# Side-chain swaps in a minibinder against a DUF4376 protein

The binder covered a mixed surface on a DUF4376 domain-containing protein from Enterobacteriaceae: an exposed strand rich in aromatic residues, neighbouring helical faces and a loop near the C-terminus.

Target sequence: MSDYYYSFKEKGFFYQPDTESDNYPDDLISLTDVQYHELMQGQAEGKYIEHKKDGPTLVDYPDQSLEDARKQKHAEINTWRNIQENGSVTFTWNNHSWDASKASQDRLAPVLIVAKSSQLPPGFFWTDASNEDVPVTLDDLTAIDAGMTQAMVVQGFKIHERQRQMKKDISELTKVSDILNYPVGWPDNSGN

Starting minibinder, 64 residues: SIDPEKIAEELRKIFGGEVEYIQNPKGDVLYYIKKPRAFILVQEKNGRPLIRLARNLSELEKFL

Structure prediction before any mutation:
Amino acid sequence: MSDYYYSFKEKGFFYQPDTESDNYPDDLISLTDVQYHELMQGQAEGKYIEHKKDGPTLVDYPDQSLEDARKQKHAEINTWRNIQENGSVTFTWNNHSWDASKASQDRLAPVLIVAKSSQLPPGFFWTDASNEDVPVTLDDLTAIDAGMTQAMVVQGFKIHERQRQMKKDISELTKVSDILNYPVGWPDNSGN
Amino acid sequence: SIDPEKIAEELRKIFGGEVEYIQNPKGDVLYYIKKPRAFILVQEKNGRPLIRLARNLSELEKFL
């Protein structure tokens, strides 16, 4: 009995697929739980998954120059930064939790323009992070916009400082293995 | 439909360490496993979750 299936076409795995369903790729290969967990553990030990039609395999990273290792890690840090900057945070205002993201700002901006130049429709609302529609006035929307901007500025500054620290850390490493093993992400002991 | 925090809690139990995650507007969830170091990307494909495993985040960039 196999819980995991591999697809070369998708370069990924499905958990407990209905293999008779046409919603899944036609190239599924079953993996035992042991095989799947060995792939995860091998990556943790410094290997990567090579994708193949007849199944995934663990391989060592190819030899790299110091310059190439730094370039790869800089690219990884930049990818991390972009993911964080396009992510979402929440903030609390008026006993509601609200989303703050680039998408939230894009939705709110035209509403504020209309509200400042004309009246909003009667019964206008804004939806909170729990998907509750909250009746709002122009003053409420202005406060939500300010809270959203503050949350995003604070988060953006944290992201900026962290990516700079990571780039500084890798600039001080002199071994290829240390650079490639450098953990990209938030610090281990702080959470944020 | 999948609760990222519940999956993160399961991953923390499996690995015995810190796991963070972030979700993008499309609903993709990226899990950062600190010890041992790994990344798991979960995307919806034709209504079903597709799991991608990577050691380095750059391996996942083409799917984001």

All structures and binding outcomes were computed predictions rather than measurements. Each mutant was built on the current lead, the best design up to that point, and compared with it. Swaps always refer to binder residues.

## 1. N56F

Binder loop residue N56 hydrogen-bonded to target Y61. Predicted binding of the N56F mutant was on par with that of the current lead, and the swap was not kept. The ring packed against target Y61, E76 and L180, perhaps just compensating for the lost hydrogen bond.

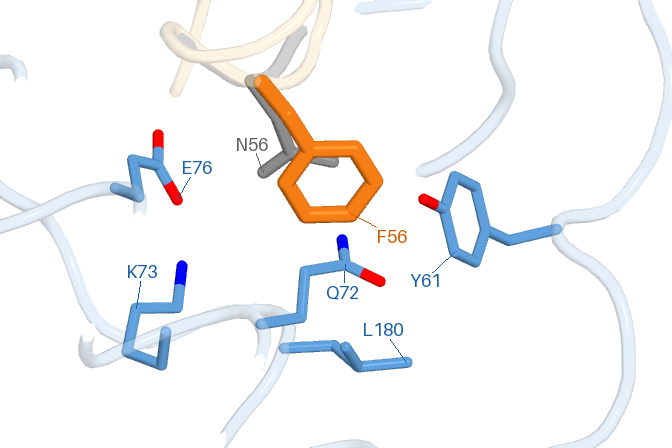
N56F near target Y61, E76 and L180, with the old side chain gray, the new one orange and target residues blue. Each close-up shows one of several predicted models, with close polar atoms joined by dashes; the discussion ignores those that don't recur across predictions.

## 2. A38F+L53P+E61K

In the binder, A38 on strand 3 had no lasting target contact, L53 on strand 4 lay against target F13, Y36, M40 and I49, and E61 on helix 2 hydrogen-bonded to target T79. After A38F+L53P+E61K, the binder showed a loss in predicted affinity. F38 reached target A44, but P53 retained only target F13 and M40, and K61 merely grazed target T79. Proline may also have distorted the strand, although its effect was not isolated.

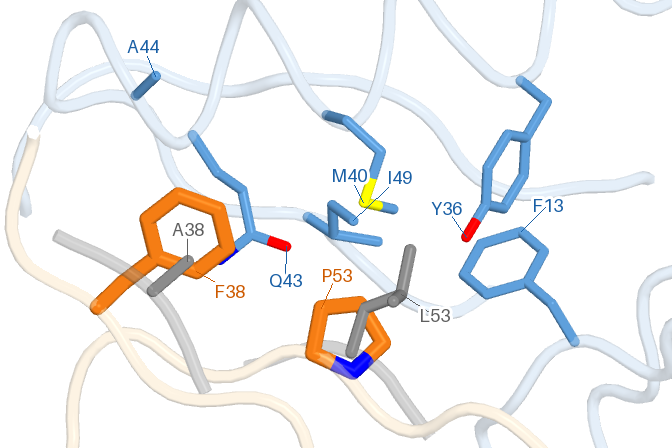
L53P and A38F among target F13, Y36, M40, A44 and I49.

## 3. K34I+L57M+F63V

Binder loop residue K34 hydrogen-bonded to the backbone of target W186. On helix 2, L57 met target E76, T79, W80 and I83, while F63 touched target K11. The mutant was expected to bind less avidly than the current lead. It could not be placed reliably on the target, leaving the cause unresolved.

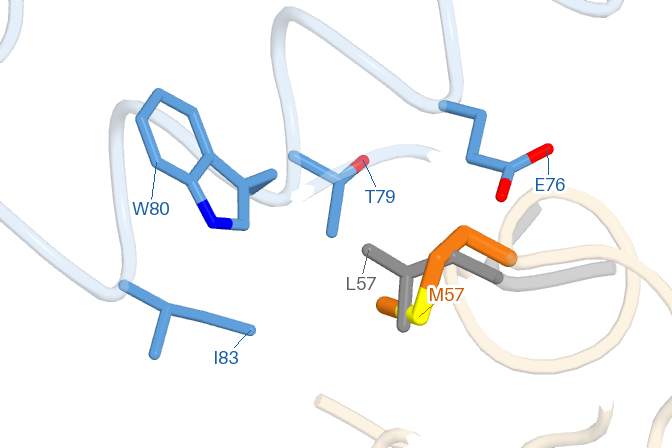
L57M beside target E76, T79, W80 and I83.

## 4. R48H+R52L+R55M

On binder strand 4, R48 rested against target F14 and Y24, and R52 hydrogen-bonded to the backbone of target E10. Binder loop residue R55 engaged target Q43, G46, Y61 and N181. Together, the swaps weakened predicted affinity. No dependable pose emerged, but removing three long, charged hydrogen-bond donors plausibly cost polar contacts.

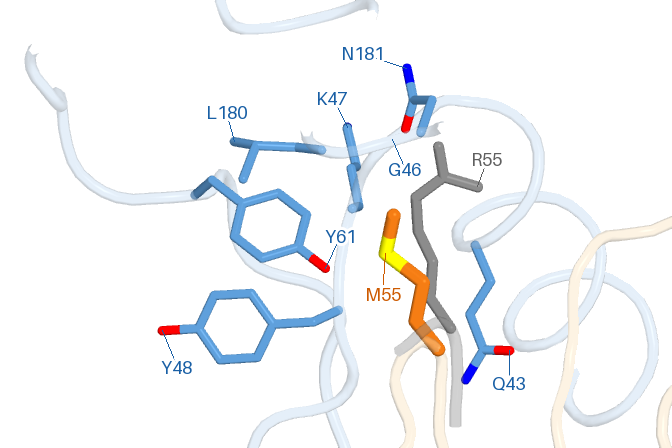
R55M near target Q43, G46, Y61 and N181.

## 5. K34V+I51S+R55Y

Binder I51 on strand 4 paired backbone to backbone with target F13 and packed against it. Binder K34 and R55 had hydrogen-bond partners including target W186 and N181, respectively. Computed binding was far weaker than that of the current lead. The pose was uncertain, so the loss could not be traced to a particular swap.

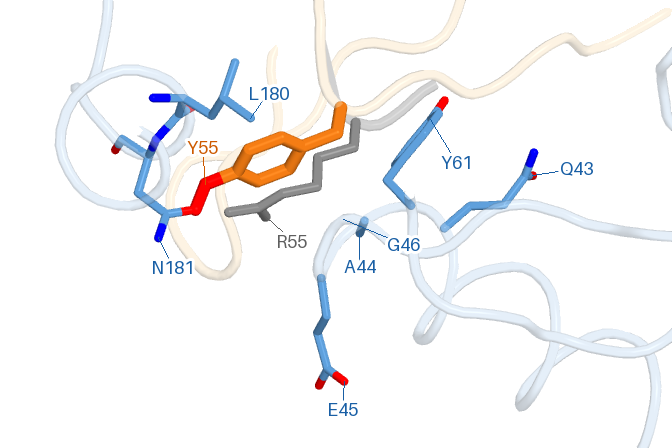
R55Y near target Q43, G46, Y61 and N181.

## 6. E59Y

E59 on binder helix 2 hydrogen-bonded to target Y61. After E59Y alone, the binder showed a large loss in modelled affinity. With no reliable pose, it was unclear whether the missing carboxylate or the added bulk mattered more.

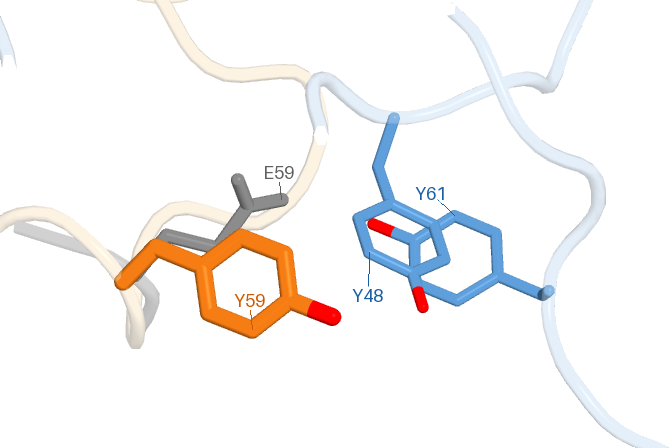
E59Y near target Y48 and Y61, with the mutant laid onto the earlier design's pose.

## 7. Q23R+A38W+E59P

Q23 on binder strand 1 brushed target G87 and S88, binder A38 had no regular partner, and binder E59 bonded to target Y61. The mutant was predicted to bind far less avidly than the current lead. Its placement was unresolved. Proline could have disturbed helix 2, though the other swaps may have contributed.

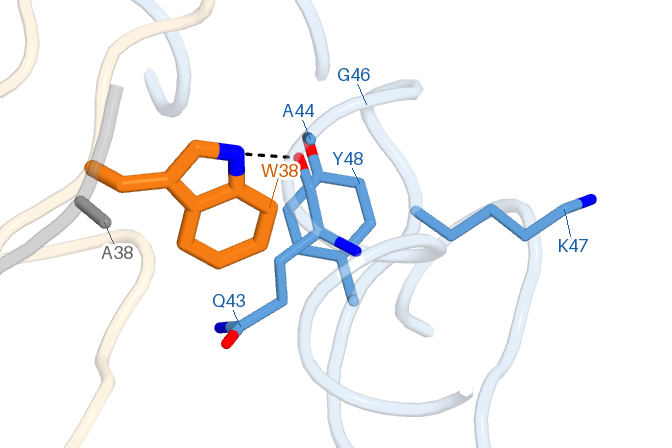
A38W beside target Q43, A44, G46, K47 and Y48.

## 8. F63L

F63, near the end of binder helix 2, leaned on target K11. F63L weakened predicted affinity for the target. No trustworthy pose was obtained, but the smaller leucine may have supported either that contact or the binder's own fold less well.

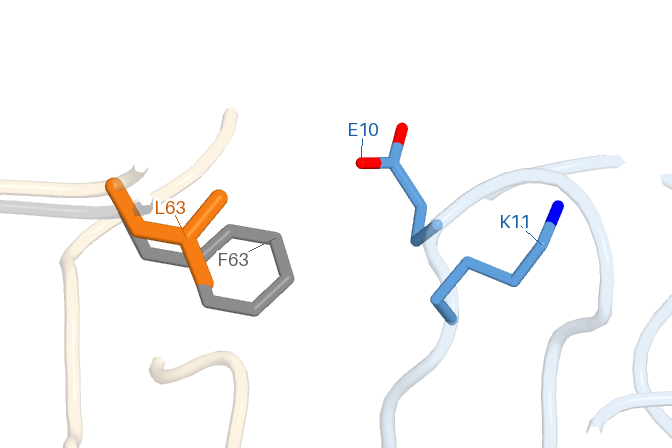
F63L beside target E10 and K11.

## 9. Y32F+I51V+E61T

Y32 on binder strand 2 touched target W80 and hydrogen-bonded to target Q84. Binder I51 paired with target F13, and binder E61 bonded to target T79. Predicted binding was far weaker than that of the current lead. The swaps removed a hydroxyl and shortened two side chains, but without a credible pose none could be singled out.

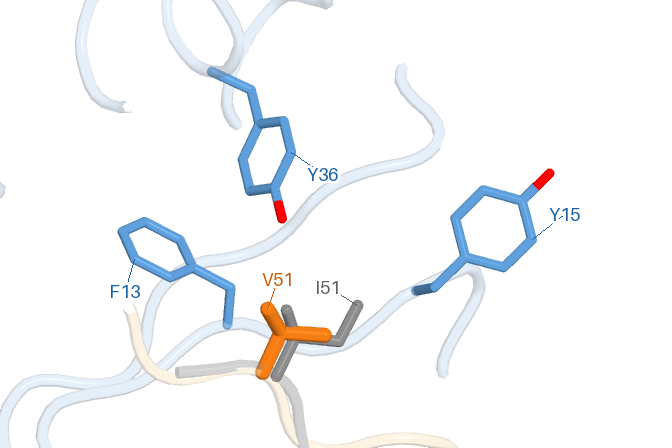
I51V near target F13, Y15 and Y36.

## 10. K45D

K45 on binder strand 3 formed a salt bridge with target E10. After K45D, the binder showed a loss in computed affinity. Aspartate made no persistent target contact, probably because it was short and carried the same charge as the glutamate.

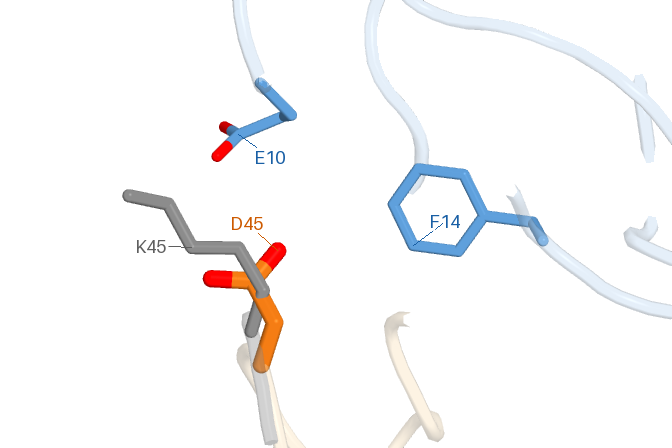
K45D near target E10 and F14.

## 11. E18R

Binder loop residue E18 only skimmed target D188 and N189. The E18R mutant was expected to bind about as well as the current lead, which remained the starting design. Arginine formed a salt bridge with target D188, while binder K34 came close to the like-charged target R162. That repulsion, or exposure of the bridge to solvent, may have cancelled any benefit.

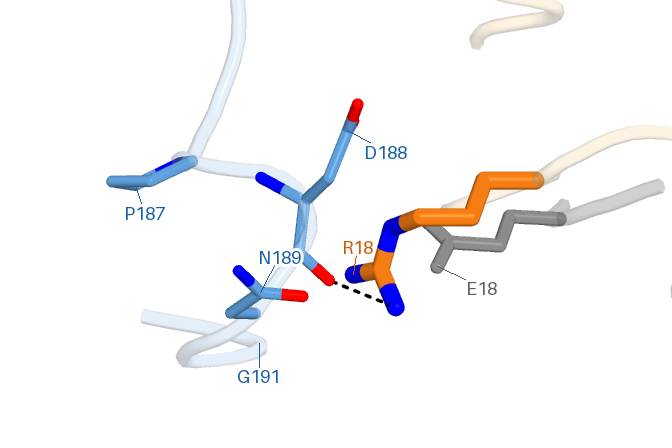
E18R beside target P187, D188 and N189.

## 12. L50K

L50 on binder strand 4 sat against target E10, G12 and F14. L50K improved predicted affinity, and the mutant became the current lead. Lysine lay along target F14 and Y24 and hydrogen-bonded to the backbone of target N23. The pose shifted, bringing binder K45 to target N23 and parting binder F15 from target M40. Lysine probably suited this site by offering a hydrocarbon stem to the rings and a charged tip to their polar surroundings.

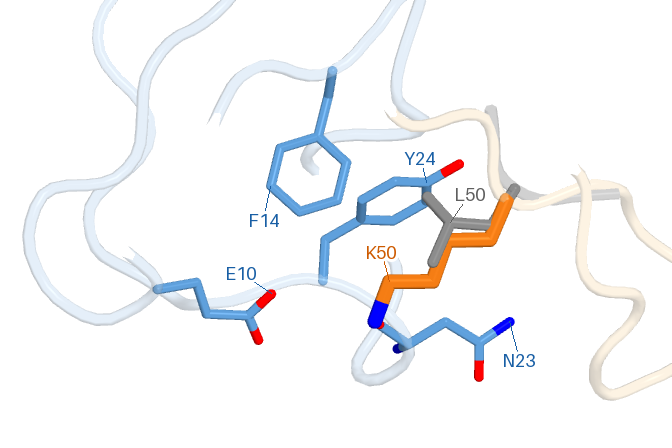
L50K among target E10, F14, N23 and Y24, with the earlier binder laid onto the mutant's pose.

## 13. K34E+K45H+L57F

In the current lead, K34 bonded to the backbone of target W186 and P187 and formed a salt bridge with target D188. Binder K45 contacted target N23, and binder L57 nestled against target T79, W80 and I83. The mutant's modelled binding was far weaker than the lead's. No reliable pose was found, so charge repulsion at position 34 and crowding at 57 remained only possible explanations.

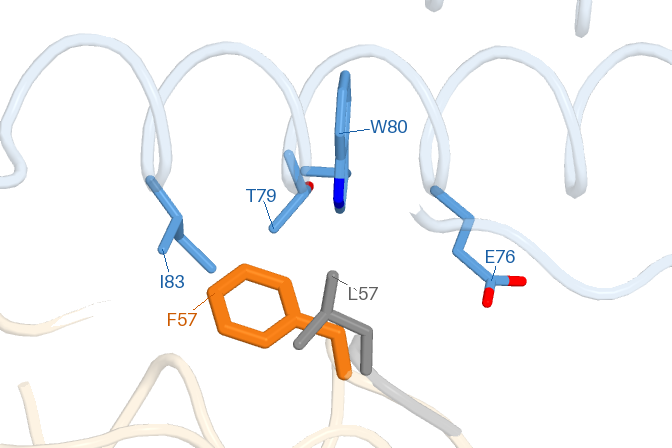
L57F near target E76, T79, W80 and I83, with the mutant laid onto the earlier design's pose.

## 14. R37N+N46Y+L53Y

R37 on binder strand 3 formed a salt bridge with target E76 but lay near the positive target K73. Binder loop residue N46 hydrogen-bonded to target N23. Binder L53 now touched target Y4, Y15 and Y36 and paired with the backbone of target F13. After R37N+N46Y+L53Y, the binder showed a gain in predicted affinity, and all three swaps were carried forward.

The pose shifted again. Binder N37 hydrogen-bonded to target E76 and the backbone of target L180 and V184. Binder Y46 packed against and bonded to target N23 and Y24. Binder Y53 settled among target F13, M40, Q43 and I49 and hydrogen-bonded to target Y36. Relief of charge repulsion, new hydrogen bonds and aromatic packing may all have helped, but their contributions could not be separated.

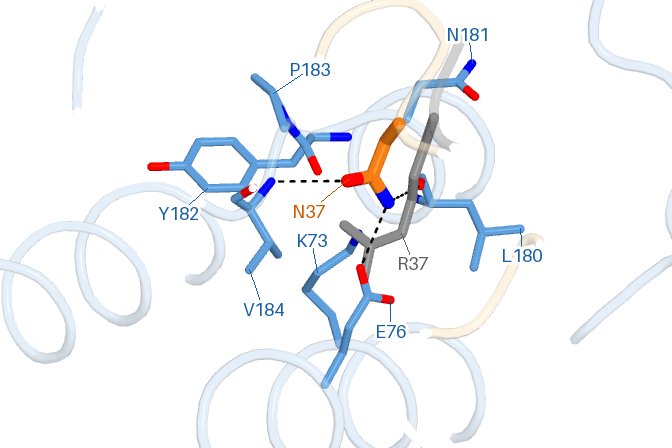
R37N among target K73, E76, L180 and V184, with the earlier binder laid onto the mutant's pose.

## 15. A38S+I40V+K50L

A38 and I40 on binder strand 3 had no sustained target contact, while binder K50 now formed a salt bridge with target E10 and touched target F14. The mutant was predicted to bind less avidly than the current lead and was not kept. Binder S38 and V40 remained without steady partners, and L50 packed against target E10, G12, F13 and F14. Losing the lysine's polar tip was a likely cause, consistent with mutant 12, although the other swaps could have altered the fold.

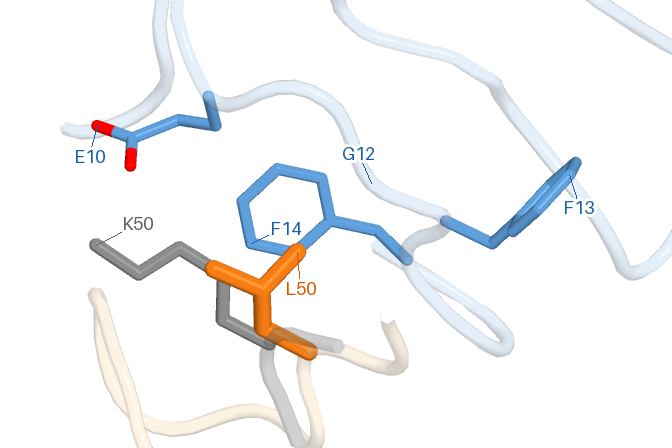
K50L beside target E10, G12, F13 and F14.

## Final design and target preferences

The best design was mutant 14, which carried R37N+N46Y+L50K+L53Y. Its predicted binding was far stronger than that of the starting design, and its interface was modelled with confidence.

Final sequence: SIDPEKIAEELRKIFGGEVEYIQNPKGDVLYYIKKPNAFILVQEKYGRPKIRYARNLSELEKFL

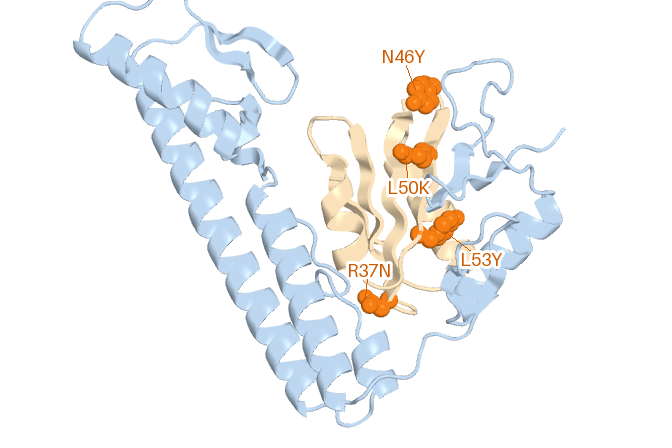
The final complex, with the target pale blue, the binder pale orange and side chains that differ from the start as orange spheres.

The predictions favored a binder whose strand 4 paired with the target's exposed strand, joining the backbone of binder P49 and I51 to target Y15 and F13. Between them, lysine was preferred to leucine at position 50, beside target F14 and E10, the only gain isolated to one swap. Three other residues were favored as a group: a small, neutral hydrogen-bonding side chain at 37, tyrosine at 46 against target N23 and Y24, and tyrosine at 53 in the largely hydrophobic patch around target M40. Binder F15, Y32 and L57 supplied further nonpolar packing, while K34, R52, R55 and E61 supplied hydrogen bonds.

In the starting design, the predictions disfavored aspartate at 45, tyrosine at 59 and leucine at 63, and extra contacts at 18 or 56 brought no clear benefit. Combinations that replaced binder K34, R55 or L57, or put proline into a strand or helix, also lowered predicted affinity and argued for caution with such swaps.